Design review of a minibinder against a MarR family regulator

The target is a MarR family transcriptional regulator from Alphaproteobacteria.

Target sequence: MARQPSKPQASKSQASKSMTVDPSDRMAHLVKLAGKALVRALQMRLAQISVAHGHWTFLRVLWQQDGLSQVELGAVAGVTRPSTSAAVKAMEELGYVELRQQKGNRKNVYVFLTAAGRALERKLVPLAVDVNKIALEGFSAADEKRLRSMLLKITENLAEDEVV

Starting binder, the first template: MTPEEMLDQYMEDPFNYVALLRLAEQLRDYFGLTPERFRKAKQEHMLAFDDYMENLNDPDVDLTDEEAAEAHRQSLQALIAEIEAQ

Predicted structure:
Amino acid sequence: MARQPSKPQASKSQASKSMTVDPSDRMAHLVKLAGKALVRALQMRLAQISVAHGHWTFLRVLWQQDGLSQVELGAVAGVTRPSTSAAVKAMEELGYVELRQQKGNRKNVYVFLTAAGRALERKLVPLAVDVNKIALEGFSAADEKRLRSMLLKITENLAEDEVV
Amino acid sequence: MTPEEMLDQYMEDPFNYVALLRLAEQLRDYFGLTPERFRKAKQEHMLAFDDYMENLNDPDVDLTDEEAAEAHRQSLQALIAEIEAQ
């Protein structure tokens, strides 16, 4: 029992152990860690200009596909319906979007960018570009292209998977 | 209104980002924060909000919505205490 406790000094050996990986989901864990690091770096930049990361998530979808229904917007962004509803309401109050609905049909609330919401693209996209630049430091252009292809291929391979 | 009461009011609808920003402004006025201290406090509250929303939307987070809301409240209480201690 003279075993050294797994304690604070483990920060150096923790680098070698911080990736406690279940063999069955090793890839999923690594991808999630990288994704969280990317998100945090962007969150810190967005906070400096008073933009919630959740709003960035919807705005980047709307810049490509304006006028989605609120339900579609949430589904595309991968965000729950309550969180989507709250974010859309907040963005309307902040002047970034406006809501339109068909007469007599409250189910189909559509989300449109205002001029201010569209103008945010020029301000916010450079922040995401900066995060990507830092994250890919040391990568060649060929490595970056390959990484992108590999990540997309994983999503394609799993798109039709069903467990019986 | 005390900071605790301001926090209680915000927590009635913690999804509301505009209400989160309003809380930061109320704390600025209550504690008389300088522009620099307000900027830092606001940023910290915004990052706490982002963490809360991530907890609600990440299927790998092992928290109920109620537990995530309580963790969010505790984070904001700590930030308010830090402001008060300065």
């Amino acid at each position: 029992m003279a075993r050294q406790p797994s304690k604070p000094q483990a920060s150096k050996s923790q680098a070698s152990k911080s990736m406690t990986v279940d063999p069955s989901d090793r890839m999923a864990h690594l991808v999630k860690l990288a994704g969280k690091a990317l998100v945090r770096a962007l969150q810190m930049r967005l906070a400096q200009i008073s933009v919630a990361h959740g709003h960035w998530t919807f705005l980047r979808v709307l810049w490509q596909q304006d006028g989605l229904s609120q339900v579609e917007l949430g589904a595309v962004a991968g965000v729950t319906r309550p969180s989507t509803s709250a974010a859309v309401k907040a963005m309307e109050e902040l002047g970034y979007v406006e809501l339109r609905q068909q007469k007599g049909n409250r189910k189909n609330v559509y989300v449109f960018l205002t001029a201010a919401g569209r103008a945010l693209e020029r301000k916010l996209v450079p922040l995401a570009v900066d995060v990507n630049k830092i994250a890919l430091e040391g990568f060649s252009a060929a490595d970056e292209k390959r990484l992108r292809s590999m990540l997309l291929k994983i999503t394609e391979n799993l798109a039709e998977d069903e467990v019986v | 209104m005390t900071p605790e009461e301001m926090l209680d009011q915000y927590m009635e609808d913690p999804f509301n980002y505009v209400a989160l920003l309003r809380l930061a402004e109320q704390l600025r006025d209550y504690f008389g924060l300088t522009p620099e201290r307000f900027r830092k406090a606001k940023q910290e509250h915004m990052l706490a909000f982002d963490d809360y929303m991530e907890n609600l939307n990440d299927p790998d987070v092992d928290l109920t919505d109620e537990e995530a809301a309580e963790a969010h409240r505790q984070s904001l209480q700590a930030l308010i205490a830090e402001i008060e201690a300065q």

Nothing here was measured experimentally; all structures and binding effects are computational predictions.

The first variant puts arginine in place of binder Leu47 and leucine in place of Asp50, both on helix 3. Leu47 rests against target Gln43, Met44 and Ala47, while Asp50 contacts target Gln43 and His53 and hydrogen bonds to the His53 backbone. Our calculations indicate that the pair strongly disfavors complex formation. No reliable pose emerges, and the template stays. Charging a nonpolar contact and removing a hydrogen bond could each be costly.

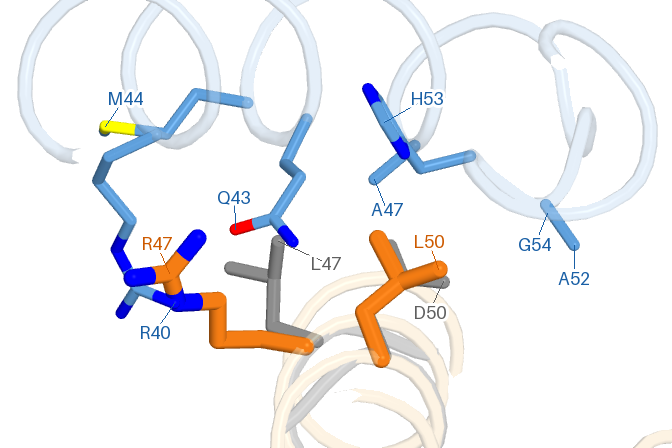
Arginine at binder position 47 and leucine at 50 are laid onto the template's pose, with old side chains gray, new ones orange and target residues, including Gln43, Met44 and His53, blue. Dashes in these pictures mark polar contacts in a single prediction; a bond that most other predictions lack is treated as absent in the text.

Next come threonine in place of binder Met53, which touches target Ser83, and tryptophan in place of Asp60, a loop residue salt-bridged to target Lys32. When these edits are introduced, the predicted complex is weaker. The binder cannot be placed with confidence. Tryptophan cannot supply the charge pairing, which may contribute, as may the shorter reach of threonine.

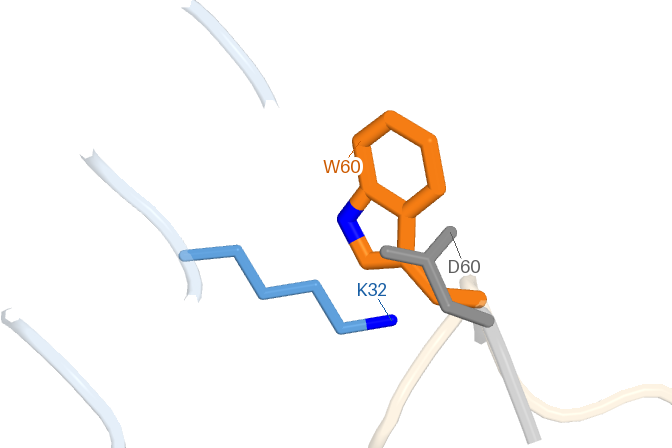
Tryptophan in place of binder Asp60, shown with target Lys32.

Another variant has phenylalanine in place of binder Leu47, beside target Gln43, Met44 and Ala47, and leucine in place of Asp50, the partner of target His53. If the binder takes on both, its engagement is predicted to be greatly impaired. The pose is again uncertain. Leu50 is shared with the first variant and is therefore suspect, though the ring at 47 may also fit poorly.

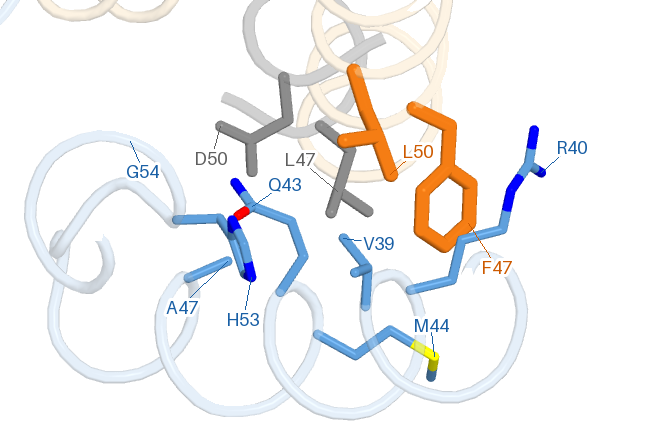
Phenylalanine at binder position 47 and leucine at 50, shown with target Gln43, Met44, Ala47 and His53.

Tryptophan in place of binder Tyr17 is paired with asparagine in place of Asp50, which contacts target Gln43 and His53. Tyr17, on helix 2, hydrogen bonds to the backbone of target Ser50 and lies against target Ala52, His55 and Leu94. Our calculations indicate that these edits disfavor complex formation. Without a trustworthy pose, the larger ring and the lost charge both remain possible causes.

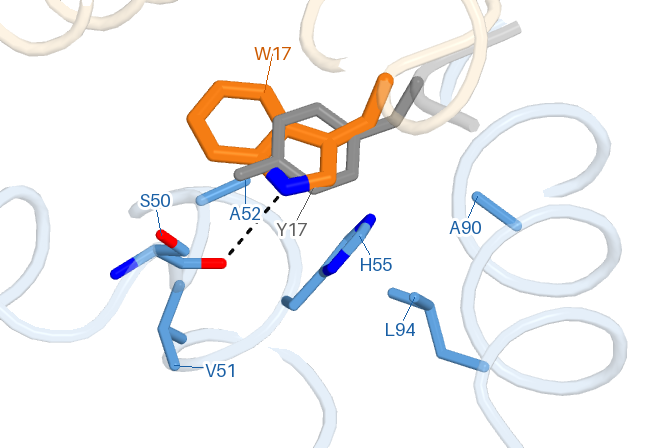
Tryptophan in place of binder Tyr17, shown with target Ser50, Ala52, His55 and Leu94.

On binder helix 3, glutamine goes in place of Arg39, which has no steady partner, and valine in place of Gln43, which touches target Ala47. When the two are introduced, the modelled complex is much tighter. Binder Gln39 hydrogen bonds to the backbone of target Gln48, and Val43 sits against target Ala47 and Gln48. Either or both may secure the end of this target helix. This variant becomes the template.

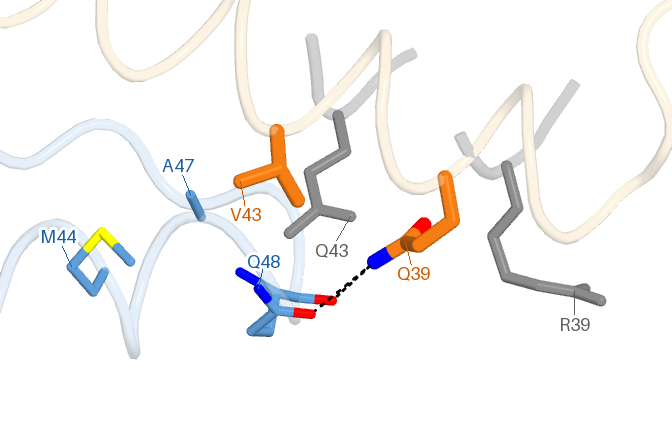
Glutamine at binder position 39 and valine at 43, shown with target Met44, Ala47 and Gln48.

Phenylalanine in place of binder Tyr17 removes the hydroxyl that bonds to the backbone of target Ser50. If the binder takes on this edit, its engagement is expected to be enhanced. The ring now lies against target Ser50, Ala52 and His55. The hydrogen bond perhaps does not repay the cost of taking the hydroxyl out of water. Phe17 is carried forward.

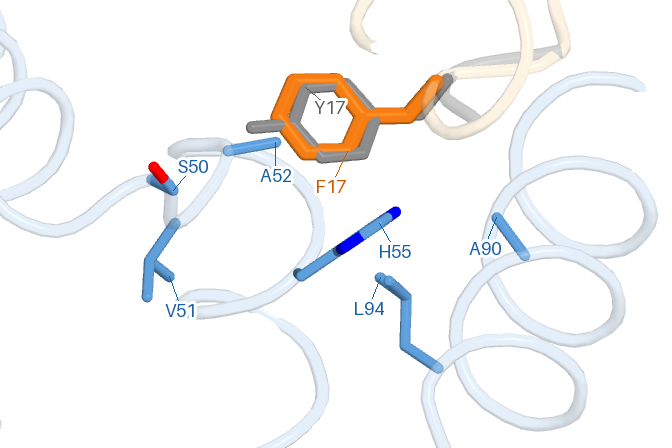
Phenylalanine in place of binder Tyr17, shown with target Ser50, Ala52 and His55.

The next variant has asparagine in place of binder Phe17, the ring against target Ser50, Ala52 and His55, and alanine in place of Arg22, which in this template forms a salt bridge with target Glu93. Our calculations indicate that the combination strongly disfavors binding. Asn17 only grazes the site, and Ala22 has no steady partner. Binder Phe15, Val18 and Lys42 lose contacts, while Leu21, Met46 and Phe49 gain some. The gains apparently cannot make up for the missing ring and salt bridge.

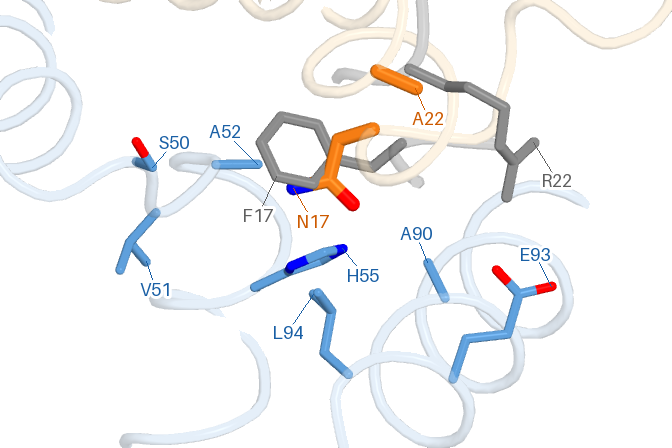
Asparagine at binder position 17 and alanine at 22, shown with target Ser50, Ala52, His55 and Glu93.

Tryptophan in place of binder Phe15, a loop residue against target Pro82 and Ala86, comes with isoleucine in place of Asn57, which hydrogen bonds from helix 3 to target Thr80 and Ser83. With both introduced, the predicted complex is much weaker. Trp15 keeps the same partners, but Ile57 makes no lasting contact, and binder Met53 leaves target Ser83. The lost hydrogen bonds are the likelier cause, although neither edit is tested alone.

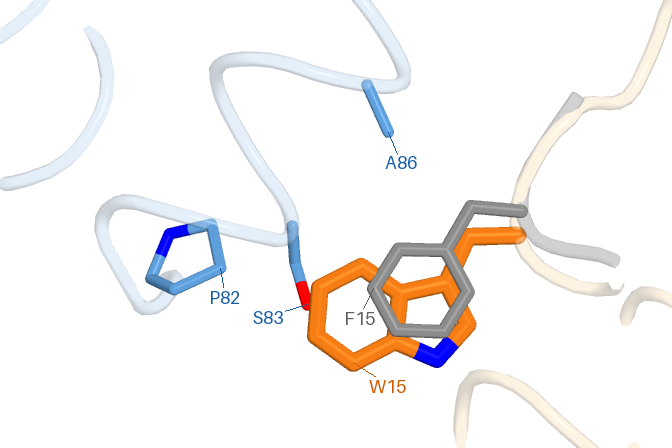
Tryptophan in place of binder Phe15, shown with target Pro82, Ser83 and Ala86.

Tyrosine then goes in place of binder Phe15, beside target Pro82 and Ala86, and isoleucine in place of Met46, which reaches from helix 3 to target Ala47, Ser50 and Val51. If the binder takes on this pair, its predicted engagement is greatly enhanced. Tyr15 adds a contact with target Ser83, Ile46 keeps target Ala47 and Ser50, and binder Phe49 meets target Ala52. A longer reach at 15 and a more compact side chain at 46 may together seat the binder better. Both edits enter the template.

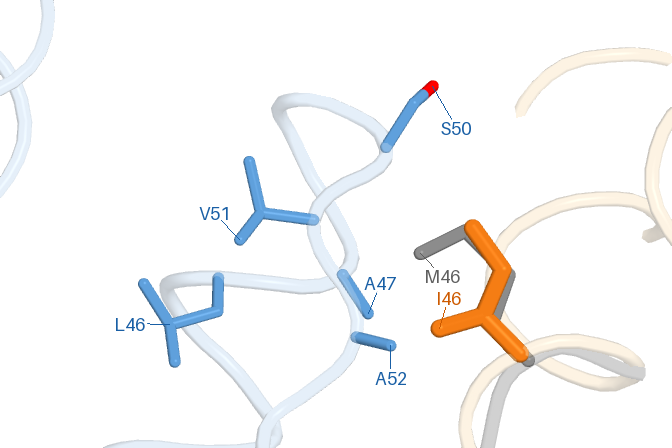
Isoleucine in place of binder Met46, shown with target Ala47, Ser50, Val51 and Ala52.

Alanine in place of binder Val43, which contacts target Ala47 and Gln48, is combined with phenylalanine in place of Leu56, a helix 3 residue that just brushes target Thr80. Our calculations indicate that this disfavors complex formation. Ala43 retains only target Ala47, Phe56 remains marginal, and binder Tyr15 and Phe17 lose contacts. Alanine may be too small here, and the added ring seems to offer little in return.

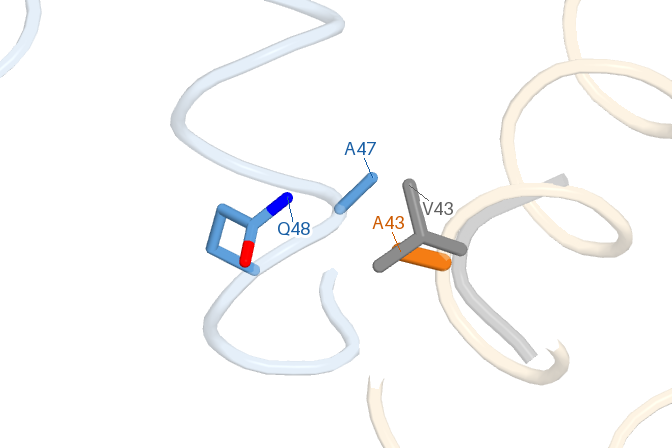
Alanine in place of binder Val43, shown with target Ala47 and Gln48.

Methionine in place of binder Asn57 accompanies glutamate in place of Asp58. Asn57 hydrogen bonds to target Thr80 and Ser83, and Asp58, in the following loop, forms salt bridges with target Lys32 and Lys36. When these edits are made, the computed complex is weaker. Met57 trades the hydrogen bonds for contact with target Val79, Glu58 holds neither lysine, and binder Tyr15 and Asp60 lose some packing. This polar patch probably depends on geometry as well as charge.

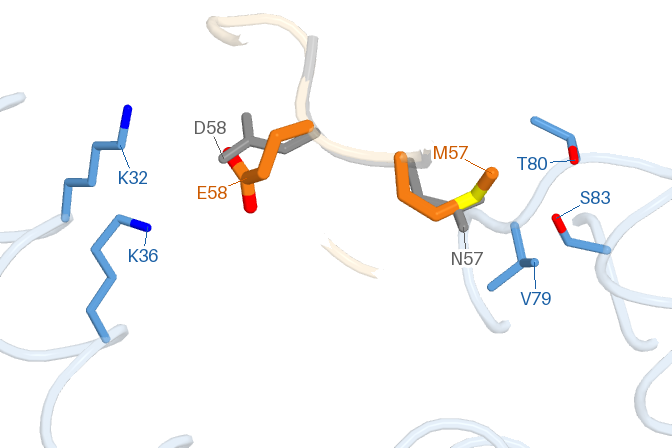
Methionine at binder position 57 and glutamate at 58, shown with target Lys32, Lys36, Val79, Thr80 and Ser83.

Glutamine in place of binder Asp50 is a single edit to the residue bonded to the backbone of target His53. If the binder takes it on, engagement is predicted to be impaired. Gln50 still touches target Gln43 and His53, but the hydrogen bond is gone, and binder Phe49 loses target Ala52. A short carboxylate seems best suited to that backbone, consistent with the earlier variants carrying leucine or asparagine here.

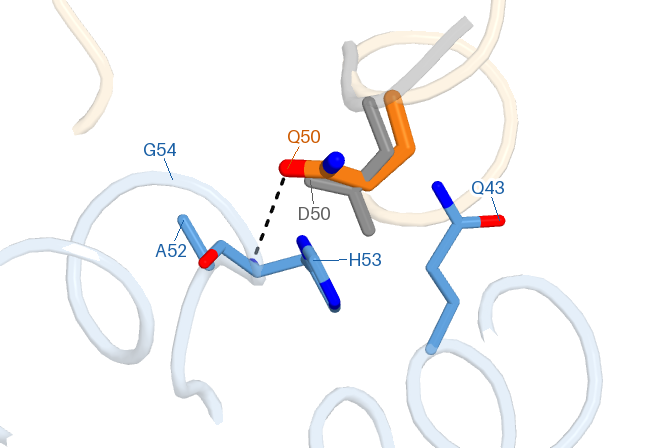
Glutamine in place of binder Asp50, shown with target Gln43, Ala52 and His53.

Another variant puts methionine in place of binder Arg22, paired with target Glu93, and glutamate in place of Asp58, paired with target Lys32 and Lys36. Our calculations indicate that together they strongly disfavor complex formation. Neither new side chain finds a steady partner, and binder Asp60 loses its packing against target Lys32. Losing salt bridges at separate sites plausibly explains the drop, though each edit's share is unknown.

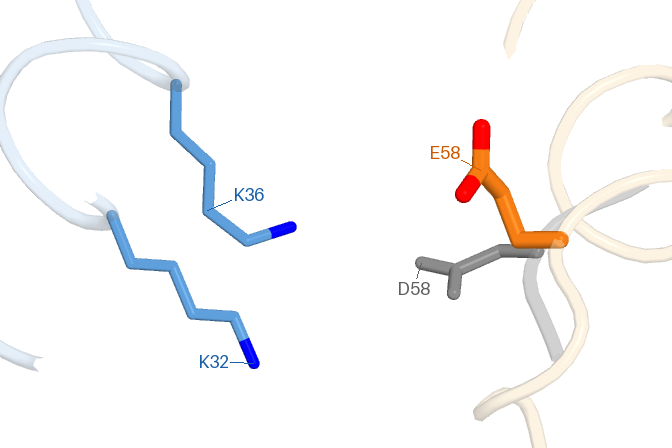
Glutamate in place of binder Asp58, shown with target Lys32 and Lys36.

Aspartate in place of binder Leu47 changes only the side chain resting on target Gln43, Met44 and Ala47. When it is introduced, the predicted complex is much weaker. Asp47 makes no stable contact, and binder Tyr15 loses target Ser83. A short, charged group probably cannot cover this largely nonpolar surface as leucine does.

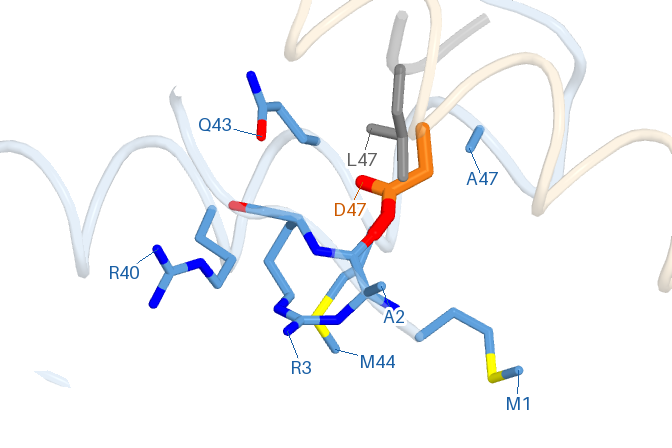
Aspartate in place of binder Leu47, shown with target Arg40, Gln43, Met44 and Ala47.

Lysine in place of binder Val18 alters a helix 2 residue nestled against target Ala90, Glu93 and Leu94. With this edit, engagement is expected to be greatly impaired. Lys18 touches target Glu93 and hydrogen bonds to its backbone, but gives up target Ala90 and Leu94, while binder Arg22 loses its salt bridge. The new bond appears a poor exchange for the packing and the neighboring charge pair.

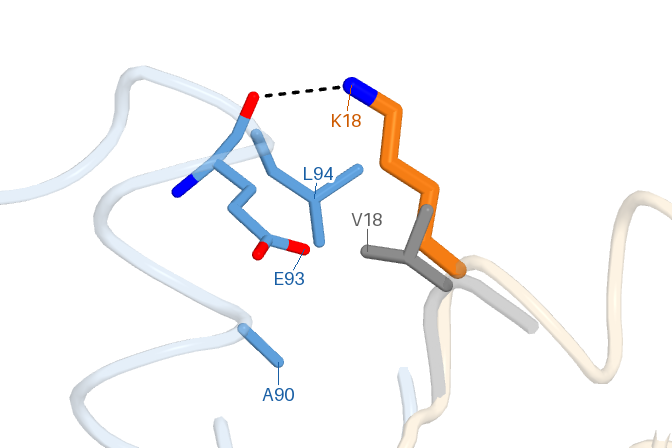
Lysine in place of binder Val18, shown with target Ala90, Glu93 and Leu94.

Tyrosine in place of binder Arg22, the partner of target Glu93, is tried with arginine in place of Val43, which lies against target Ala47 and Gln48. Our calculations indicate that these edits strongly disfavor binding. Arg43 keeps valine's partners, but Tyr22 has none, and binder Gln39 loses its hydrogen bonds to target Gln48, possibly displaced by the long arginine. A new contact between binder Asn57 and target Val79 apparently does not compensate.

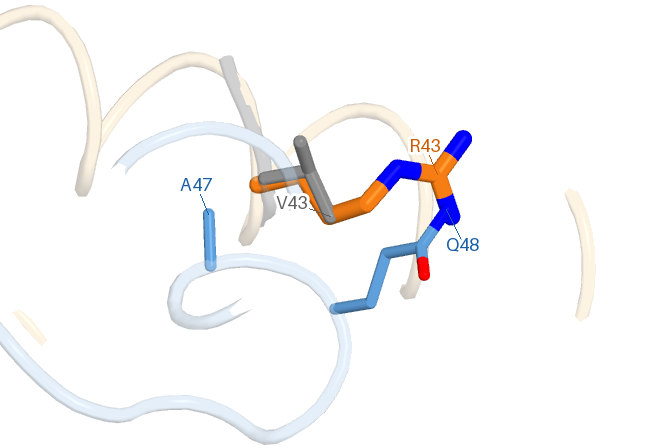
Arginine in place of binder Val43, shown with target Ala47 and Gln48.

The best design overall is the template carrying Tyr15, Phe17, Gln39, Val43 and Ile46. It is predicted to bind far better than the start, and its interface is modelled with confidence.

Final binder: MTPEEMLDQYMEDPYNFVALLRLAEQLRDYFGLTPERFQKAKVEHILAFDDYMENLNDPDVDLTDEEAAEAHRQSLQALIAEIEAQ

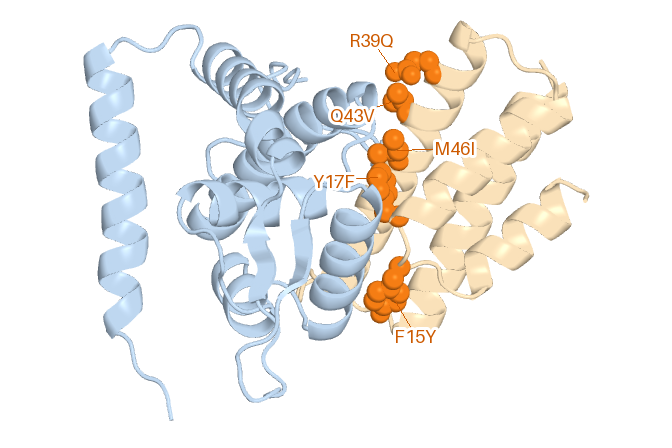
The whole final complex, with the target pale blue, the binder pale orange and the side chains that differ from the start as orange spheres.

The predictions favor a binder with compact aliphatic side chains along helix 3, where Val43, Ile46 and Leu47 surround target Ala47. They also favor Phe17 against target Ser50, Ala52 and His55, Val18 against target Ala90 and Leu94, and Tyr15 against target Pro82, Ser83 and Ala86.

Around this packing, they favor polar groups of matching length. Binder Gln39 bonds to target Gln48, Asp50 to the backbone of target His53, and Asn57 to target Thr80 and Ser83. Binder Arg22 pairs with target Glu93, Asp58 with target Lys32 and Lys36, and Asp60 with target Lys32. Binder Lys42 and Asp51 engage target Ser50 and Arg40, respectively, but are never varied.

Single edits support the choices at binder positions 17, 18, 47 and 50; the other preferences rest on paired edits. The predictions argue against charge at 18 or 47, loss of the ring at 17, a very small or long side chain at 43, nonpolar residues at 50 or 57, removal of Arg22, and lengthening of Asp50 or Asp58.